# An antibody Fv against an antitoxin Xre-like helix-turn-helix protein

The surface covered by this antibody Fv has three parts: a proline-containing stretch leading into an early helix, a loop bearing an exposed aspartate, and a later helix that mixes hydrophobic side chains with arginines. It belongs to an antitoxin Xre-like helix-turn-helix domain-containing protein from Gammaproteobacteria, and the sequence may represent just one domain. All structures and binding effects described here are computed, and none is measured.

Target sequence: MTARTREQPDPAMVLSKAVLNAARQLTLRQDELGRVLGVHRSAITRLKKNLDLQPDSKQGELALLLIRAARALFALTGGDEDWIRHFMRSPNHLTDV

Starting Fv: VH: EVQLVESGGGLIQPGGSLRLSCAASGLTISDKYMHWVRQAPGKGLEWVSVLSLDGNTYYADSVKGRFTISRNNSKNTLYLQMNSLRAEDTAIYYCARLYGFGFDSWGQGTLVTVSS VL: DIQMTQSPSSVSASVGDRVTITCRASQGVDFELAWYQQKPGKAPQLLIYAAEYLQSGVPPRFSGSGSGTDFTLTITSLQPEDFASYYCQQSYDKTPLTFGGGTKVEIK

The predicted pose of the binder on its target:
């Protein structure tokens, strides 16, 4: 049985896919992504299934900031996954957000 | 369905004040990014102000210090208080909701004319 | 501030024509680019969000492409209702959000 995707995505689906891709590029675990978005890891499981992260929510704001950080880091490192992983795990990478 | 209805525009002399209102239905403005965007006659679109989710307000440099965005949650209404009006403030003023990556809801606009 | 430069400022075209409008940002805006259609006397309407995705209800003859600094709106077969002004807008820097200067598509 083949699951059908939506023919016309909406902004929530676009944002959800973008933040999940950003988390994958930054090598974040589900619990880590949950902490960035201010939600429990189980909410990340539901996000992966439903693709319904609302842009006009606090979680949506945080998601957009994470997406921007991932794109900036990817540009700075030329997409070097080992360097990205090292930077993400560095003690000097401390954000209060 | 989302509906935004602006009112309060009119003819005013330079230095005067007006308050614009945007009555919303189909959405709750207190948890949305609500904006004012204006368009001078025959010109393009210009962002004016935003009321962010945390209640902070931000303004275009051209209106900073003269305009104040606010809301009344019980009336589900957004406001733009416009003081020290100038001829260059003449425009149609739209309220609009930013949803992720674009303004997906707009009012029909209210005209403000600042003329002697 | 991020400046958005649209070209052309106007284009004369016939029904059935392919029309291409470009938008260039003065600095990278990733995919955070929207396109709007505005008919005389009406509010703008969202056509394209996040550079390439059609807003609900927008006909498939409209398409958007690009990322970073260079973006394109294409109408593949111009219809009578498509004669309007078109604006791009970046949301990468939200204060201020900035629009292109507009492109008027006129009947030839």
């Amino acid at each position: 049985m083949t699951a059908r995707t939506r023919e016309q995505p909406d902004p929530a689906m676009v944002l959800s896919k973008a933040v999940l891709n950003a988390a994958r590029q930054l090598t974040l675990r589900q619990d880590e992504l949950g902490r960035v978005l201010g939600v429990h890891r189980s909410a990340i499981t539901r996000l992966k299934k439903n693709l319904d992260l609302q842009p006009d929510s606090k979680q949506g704001e945080l998601a957009l900031l994470l997406i921007r950080a991932a794109r900036a880091l990817f540009a700075l490192t030329g997409g070097d996954e080992d360097w990205i992983r090292h930077f993400m795990r560095s003690p000097n990478h401390l954000t209060d957000v | 369905e989302v509906q935004l209805v602006e009112s309060g525009g009119g003819l005013i002399q330079p230095g005067g004040s007006l308050r614009l209102s945007c009555a919303a239905s189909g959405l709750t403005i207190s948890d949305k990014y609500m904006h004012w965007v204006r368009q001078a006659p025959g010109k393009g679109l210009e962002w004016v102000s935003v009321l962010s989710l945390d209640g902070n307000t931000y303004y275009a440099d051209s209106v900073k210090g003269r305009f104040t965005i606010s809301r009344n949650n019980s009336k589900n209404t957004l406001y733009l208080q416009m003081n020290s009006l100038r001829a260059e403030d003449t425009a149609i003023y739209y309220c609009a909701r930013l949803y992720g990556f674009g303004f997906d809801s707009w009012g029909q606009g209210t005209l403000v004319t600042v003329s002697s | 501030d991020i400046q958005m430069t649209q070209s052309p400022s106007s284009v004369s075209a016939s029904v059935g024509d392919r029309v291409t409008i470009t938008c260039r940002a003065s600095q990278g805006v990733d995919f955070e680019l929207a396109w709007y259609q505005q008919k005389p006397g009406k509010a703008p309407q969202l056509l394209i969000y996040a550079a390439e995705y059609l807003q609900s209800g927008v006909p498939p003859r409209f398409s958007g492409s690009g990322s970073g600094t260079d973006f394109t709106l294409t109408i593949t077969s111009l219809q009578p209702e498509d004669f309007a002004s078109y604006y791009c807008q970046q949301s990468y820097d939200k204060t201020p959000l900035t629009f292109g200067g507009g492109t008027k598509v006129e009947i030839k």

Numbering runs sequentially along each chain, without an antibody numbering scheme. At the start, the heavy chain covers the target's Gln54 to Glu61 region, the light chain covers target Leu64 to Arg71, and the two share target Pro9 to Leu15. Each round mutates the best design so far and is compared with it.

## The heavy-chain loops and their surroundings

Round 1 makes heavy-chain Y99N, which is predicted to be severely damaging. The original tyrosine, in CDR-H3, lies against target Pro11, Pro55 and Asp56 and hydrogen bonds to target Gln54. The mutant cannot be placed reliably on the target. Asparagine can form hydrogen bonds too, but probably lacks the reach and flat surface to span both prolines.

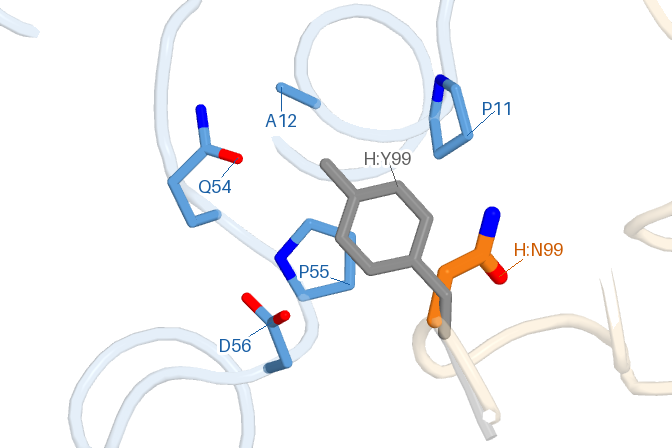
Heavy-chain Y99N near target Pro11, Gln54, Pro55 and Asp56, with the old side chain gray, the new one orange and target residues blue. Throughout, dashed lines are the polar contacts of just the one model drawn; only those that persist from model to model count as bonds in the text.

In round 2, heavy-chain G100F and light-chain D30Y together underperform badly in silico. Heavy-chain Gly100 only grazes target Pro55, while light-chain Asp30 rests against target Arg71. No dependable binding geometry emerges for the pair. A ring replacing glycine could crowd the interface or distort CDR-H3, but either mutation might be responsible.

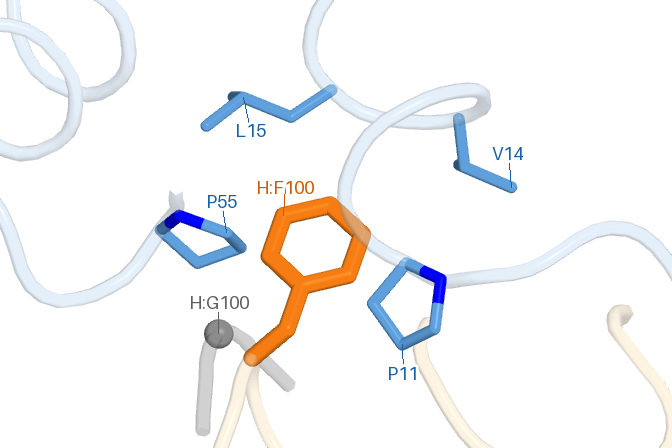
Heavy-chain G100F with target Pro11, Val14, Leu15 and Pro55.

Round 3 tries heavy-chain F101Y, and predicted affinity decreases sharply. The phenylalanine sits on a hydrophobic patch formed by target Pro11, Val14 and Leu15. Tyrosine adds only a hydroxyl, yet the modelled complex becomes uncertain. A polar group may be costly to bury here, or may simply not fit.

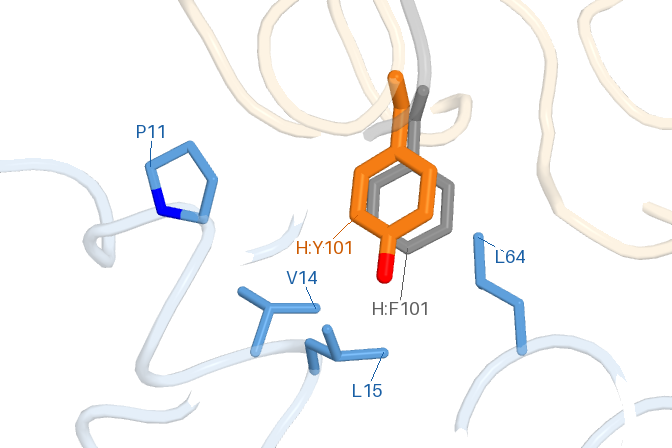
Heavy-chain F101Y with target Pro11, Val14, Leu15 and Leu64.

Heavy-chain K32R, in round 4, underperforms in silico. The lysine makes only glancing contact with target Asp56, and the arginine variant has no trustworthy docked position. The charge is unchanged, and so faint a contact does not explain the loss.

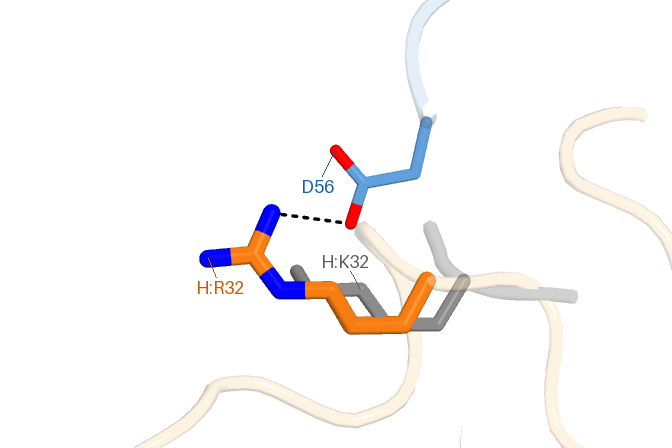
Heavy-chain K32R beside target Asp56.

Round 5 combines heavy-chain Y99N and D104S, a pairing predicted to be very damaging. Heavy-chain Asp104 has no lasting contact with the target, and the complex is again unresolved. Losing the tyrosine was already costly alone, so we learn only that the serine does not rescue it.

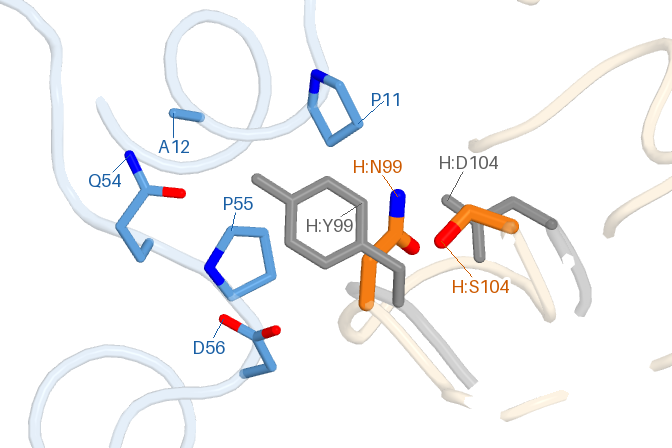
Heavy-chain Y99N and D104S with target Pro11, Gln54, Pro55 and Asp56.

## The light-chain face and neighboring CDR-H3

With light-chain E32D in round 6, predicted affinity decreases steeply. The glutamate lies along target Leu64 and forms a salt bridge with target Arg68. Aspartate keeps the charge but is one methylene shorter, and its variant finds no convincing placement. The likely lesson is that this position needs length as well as charge.

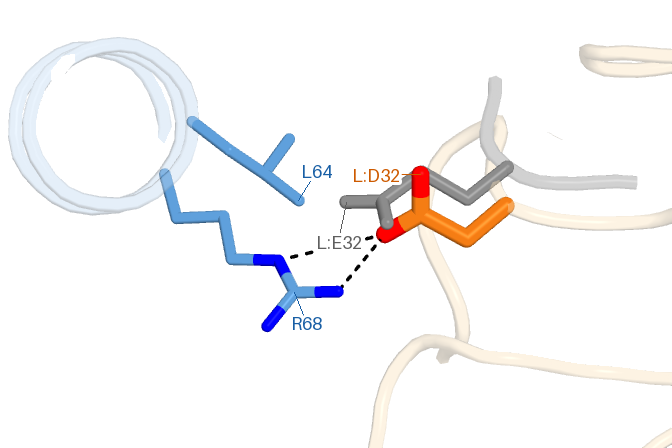
Light-chain E32D with target Leu64 and Arg68.

Round 7 pairs heavy-chain Y99L with light-chain Y49M and underperforms by a wide margin in silico. Light-chain Tyr49, a framework residue, covers target Asp10, Pro11 and Val14 and hydrogen bonds to the backbone of target Pro9 and Asp10. Both mutations thus remove a ring from target Pro11. That may explain the loss, although the mutant's contacts are uncertain and the two effects cannot be separated.

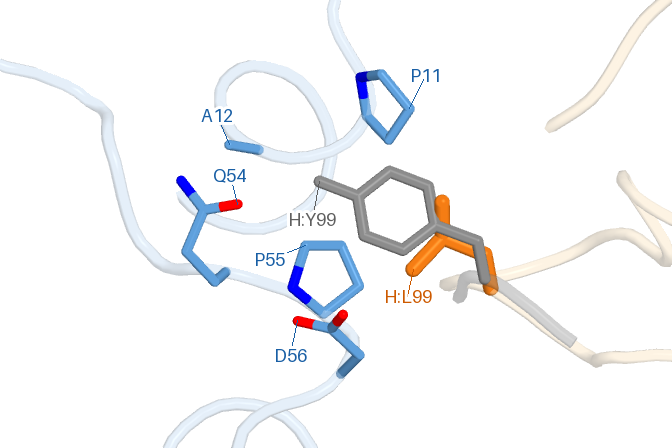
Heavy-chain Y99L with target Pro11, Gln54, Pro55 and Asp56.

Light-chain F31G and Y53F, in round 8, are predicted to be strongly damaging. Light-chain Phe31 leans on target Ile67 and Arg71, and light-chain Tyr53 on target Pro9 and Val14. The new complex is too uncertain to read. Deleting a whole ring seems more disruptive than deleting a hydroxyl, but neither mutation is tested alone.

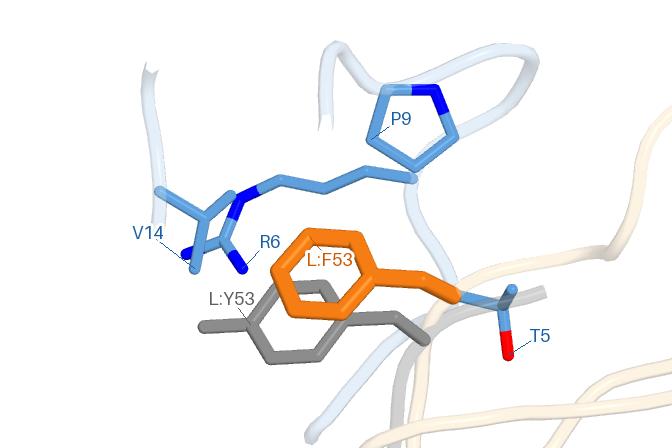
Light-chain Y53F with target Thr5, Arg6, Pro9 and Val14.

Round 9 introduces light-chain Y49F and Y92L, which are predicted to be tolerated, with essentially no change. Light-chain Phe49 loses the backbone hydrogen bonds but still covers target Asp10, Pro11 and Val14, suggesting that the ring matters more than the hydroxyl. Light-chain Leu92 gives up the tyrosine's packing against target Arg68 while keeping its main-chain hydrogen bond to that residue. Neither mutation is retained, so the starting Fv remains the best design so far.

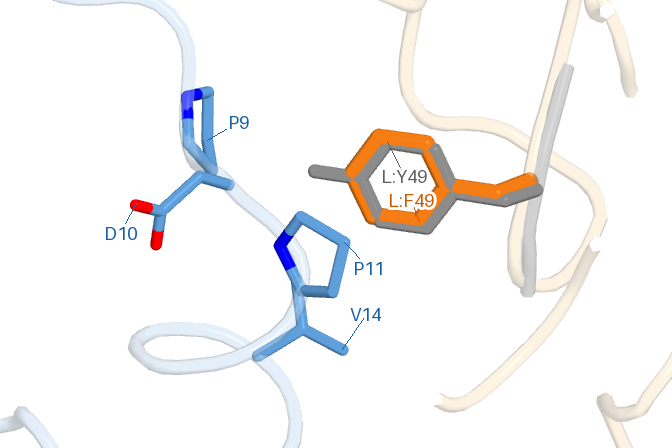
Light-chain Y49F with target Pro9, Asp10, Pro11 and Val14.

## Around target Asp56 and Pro11

In round 10, heavy-chain D31N and L53W outperform the starting Fv in silico, and both are carried forward. Where the leucine touched only target Ser57, the tryptophan spreads across target Asp56, Ser57, Lys58 and Glu61 and hydrogen bonds to that glutamate. An indole suits such a surface, offering a broad face and an NH donor. Meanwhile, heavy-chain Tyr99 stops packing against target Asp56.

Heavy-chain residue 31 just brushes target Asp56 before and after, though removing its negative charge could ease repulsion. The contacts point toward the tryptophan without isolating its contribution.

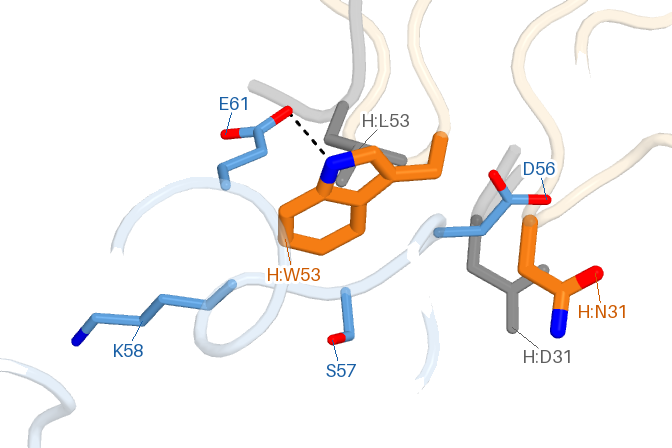
Heavy-chain L53W and D31N with target Asp56, Ser57, Lys58 and Glu61.

Round 11 adds heavy-chain Y33N and light-chain Y49F, and predicted affinity increases, so both join the best design so far. Heavy-chain Tyr33 had been resting on target Asp56 and hydrogen bonding to target Glu61. The shorter asparagine instead hydrogen bonds to target Asp56, perhaps complementing the tryptophan that now serves the glutamate. Light-chain Phe49 again gives up the backbone hydrogen bonds, keeps target Asp10 and Pro11, and here picks up target Val14. Either mutation, or both, could supply the gain.

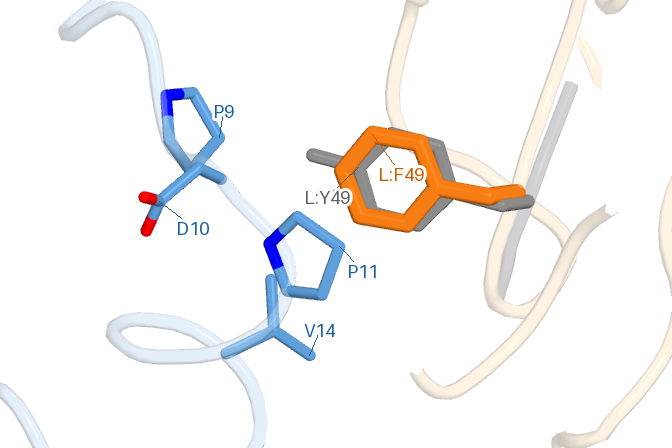
Light-chain Y49F with target Pro9, Asp10, Pro11 and Val14.

Heavy-chain Y99R and light-chain F49M, in round 12, are predicted to be highly damaging. The arginine stays on target Pro11 and forms a salt bridge with target Asp10, but abandons target Pro55 and Gln54. The methionine touches target Pro9 and Pro11, leaving target Asp10 and Val14. Heavy-chain Arg97 also loses its salt bridge to target Asp56. A new charge pair apparently cannot repay these combined losses.

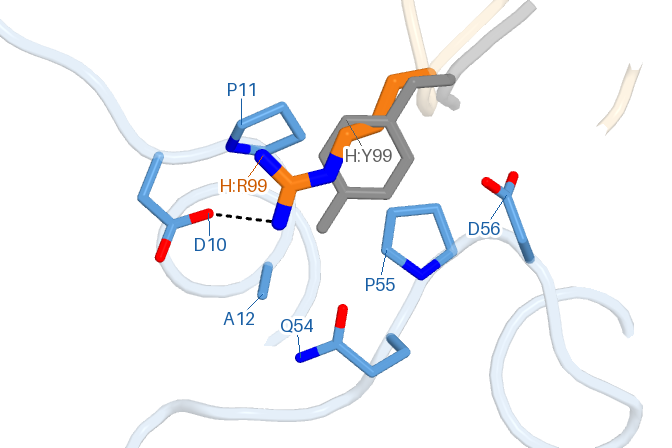
Heavy-chain Y99R with target Asp10, Pro11, Gln54, Pro55 and Asp56.

## The arginine-bearing helix and the adjoining loop

Round 13 makes light-chain D30F alone, which is predicted to be advantageous and is kept. In the preceding design, the aspartate both touches target Arg71 and forms a salt bridge with it. Phenylalanine sacrifices that bridge but lies against target Arg68 as well as Arg71, and neighboring light-chain Phe31 gains contact with target Leu64.

Arginine has a long aliphatic stem and a flat cationic tip, both good partners for an aromatic ring, whereas an exposed salt bridge competes with water. That probably explains the gain. It also casts suspicion on heavy-chain G100F in round 2, although the ring tried at light-chain position 30 there was tyrosine.

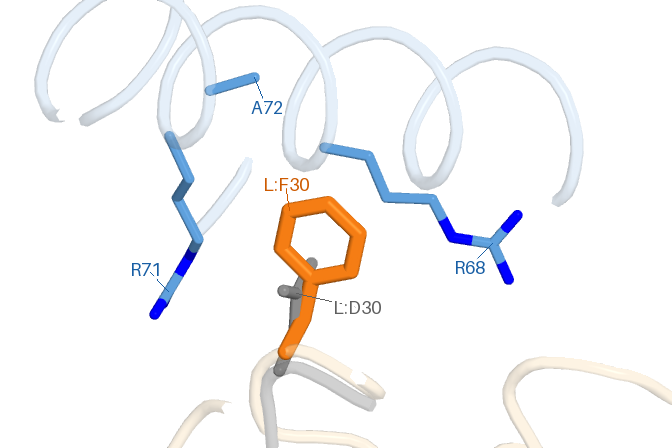
Light-chain D30F with target Arg68, Arg71 and Ala72.

Round 14 restores two starting residues through heavy-chain W53L and light-chain F30D, and predicted affinity decreases greatly. The leucine touches target Asp56, Ser57 and Glu61 but loses target Lys58 and the hydrogen bond. The aspartate regains its salt bridge to target Arg71 but leaves target Arg68. Heavy-chain Asn33 loses its hydrogen bond, and light-chain Phe31 slips off target Leu64. Added packing by heavy-chain Lys32, Tyr99 and Phe101 does not compensate. The result is consistent with both large rings being useful.

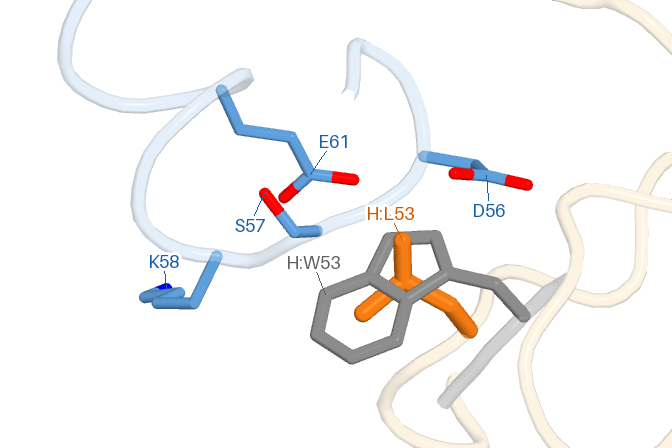
Heavy-chain W53L with target Asp56, Ser57, Lys58 and Glu61.

Light-chain L54T and Y92M, in round 15, are predicted to be tolerated, with no clear gain or loss, and are not adopted. Light-chain residue 54 only skims target Gln8 in either form. The methionine loses the packing against target Arg68 but preserves the backbone hydrogen bond, as leucine did in round 9. A main-chain interaction can survive a change of side chain, which may explain this tolerance.

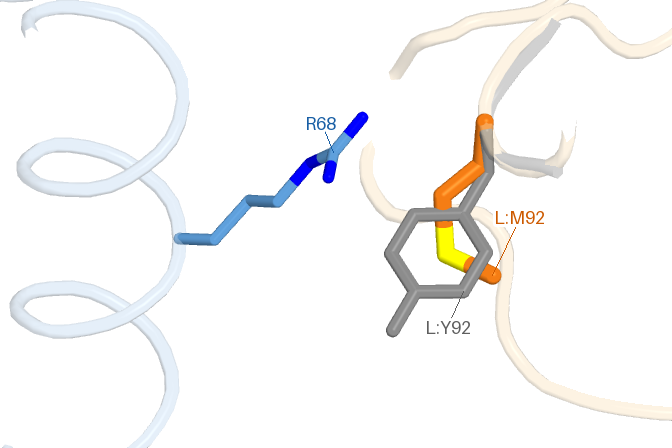
Light-chain Y92M beside target Arg68.

In round 16, heavy-chain L98Y and Y99V underperform heavily in silico. Heavy-chain residue 98 remains at the fringe of target Asp56. The valine retains target Pro11 but no longer reaches target Pro55 or Gln54, and the salt bridge from heavy-chain Arg97 to target Asp56 disappears. Valine is probably too short, though the added tyrosine could also disturb the loop.

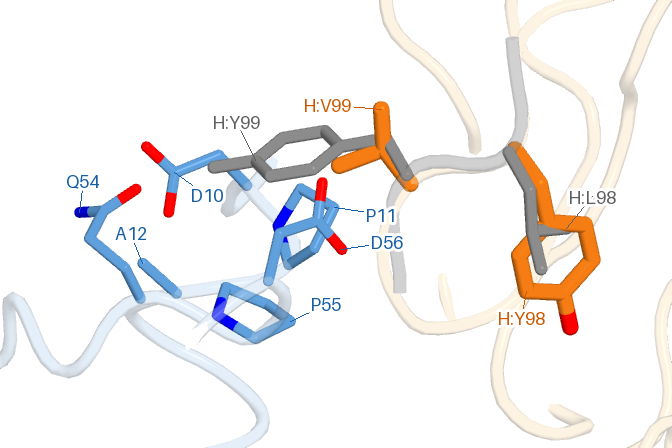
Heavy-chain Y99V and L98Y with target Pro11, Gln54, Pro55 and Asp56.

Round 17 combines heavy-chain Y99R with light-chain F30D, and the predicted damage is large. This time the arginine keeps target Pro11 and the hydrogen bond to target Gln54, but still misses target Pro55. The aspartate touches only target Arg71, and light-chain Phe31 loses target Leu64. Since the reversal removes a known predicted benefit, the arginine cannot take all the blame.

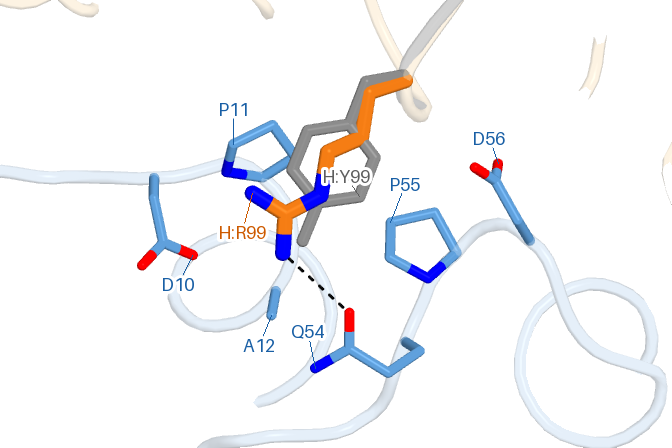
Heavy-chain Y99R with target Pro11, Gln54, Pro55 and Asp56.

## The whole interface

The best design overall comes from round 13 and carries heavy-chain D31N, Y33N and L53W with light-chain D30F and Y49F. It far outperforms the starting Fv in silico, and its interface is modelled with confidence.

Final Fv: VH: EVQLVESGGGLIQPGGSLRLSCAASGLTISNKNMHWVRQAPGKGLEWVSVLSWDGNTYYADSVKGRFTISRNNSKNTLYLQMNSLRAEDTAIYYCARLYGFGFDSWGQGTLVTVSS VL: DIQMTQSPSSVSASVGDRVTITCRASQGVFFELAWYQQKPGKAPQLLIFAAEYLQSGVPPRFSGSGSGTDFTLTITSLQPEDFASYYCQQSYDKTPLTFGGGTKVEIK

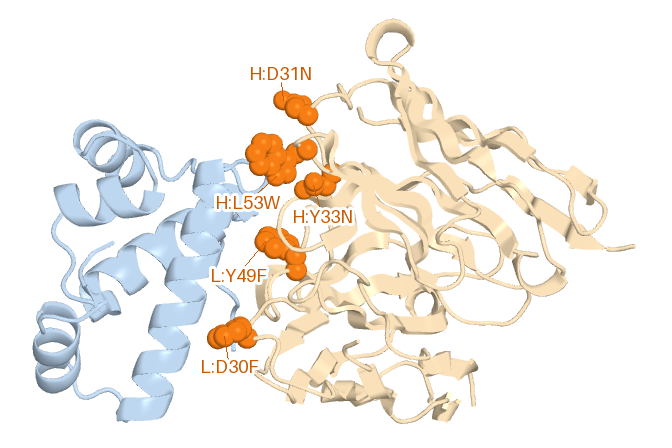
The final complex, with the target pale blue, the binder pale orange and side chains that differ from the start as orange spheres.

Around target Pro11, the predictions favor aromatic rings: tyrosine at heavy-chain 99, spanning to target Pro55 and Gln54, phenylalanine at heavy-chain 101, and phenylalanine or tyrosine at light-chain 49. Light-chain Tyr53 extends this cover to target Pro9 and Val14. Along target Asp56 to Glu61, they favor a broad tryptophan at heavy-chain 53, with heavy-chain Asn33 and Arg97 as polar partners for the aspartate.

On the later helix, the preferred arrangement has phenylalanines at light-chain 30 and 31 and a full-length glutamate at light-chain 32, paired with target Arg68. Light-chain 92 appears more permissive, provided its backbone hydrogen bond survives.

The predictions argue against replacing heavy-chain Tyr99, adding a hydroxyl to heavy-chain Phe101, swapping heavy-chain Lys32 for arginine or shortening light-chain Glu32. With less certainty, they discourage bulk at heavy-chain 100 and the loss of rings at light-chain 31 and 49. Overall, they favor broad aromatic coverage, even over charged residues, supported by well-placed polar contacts.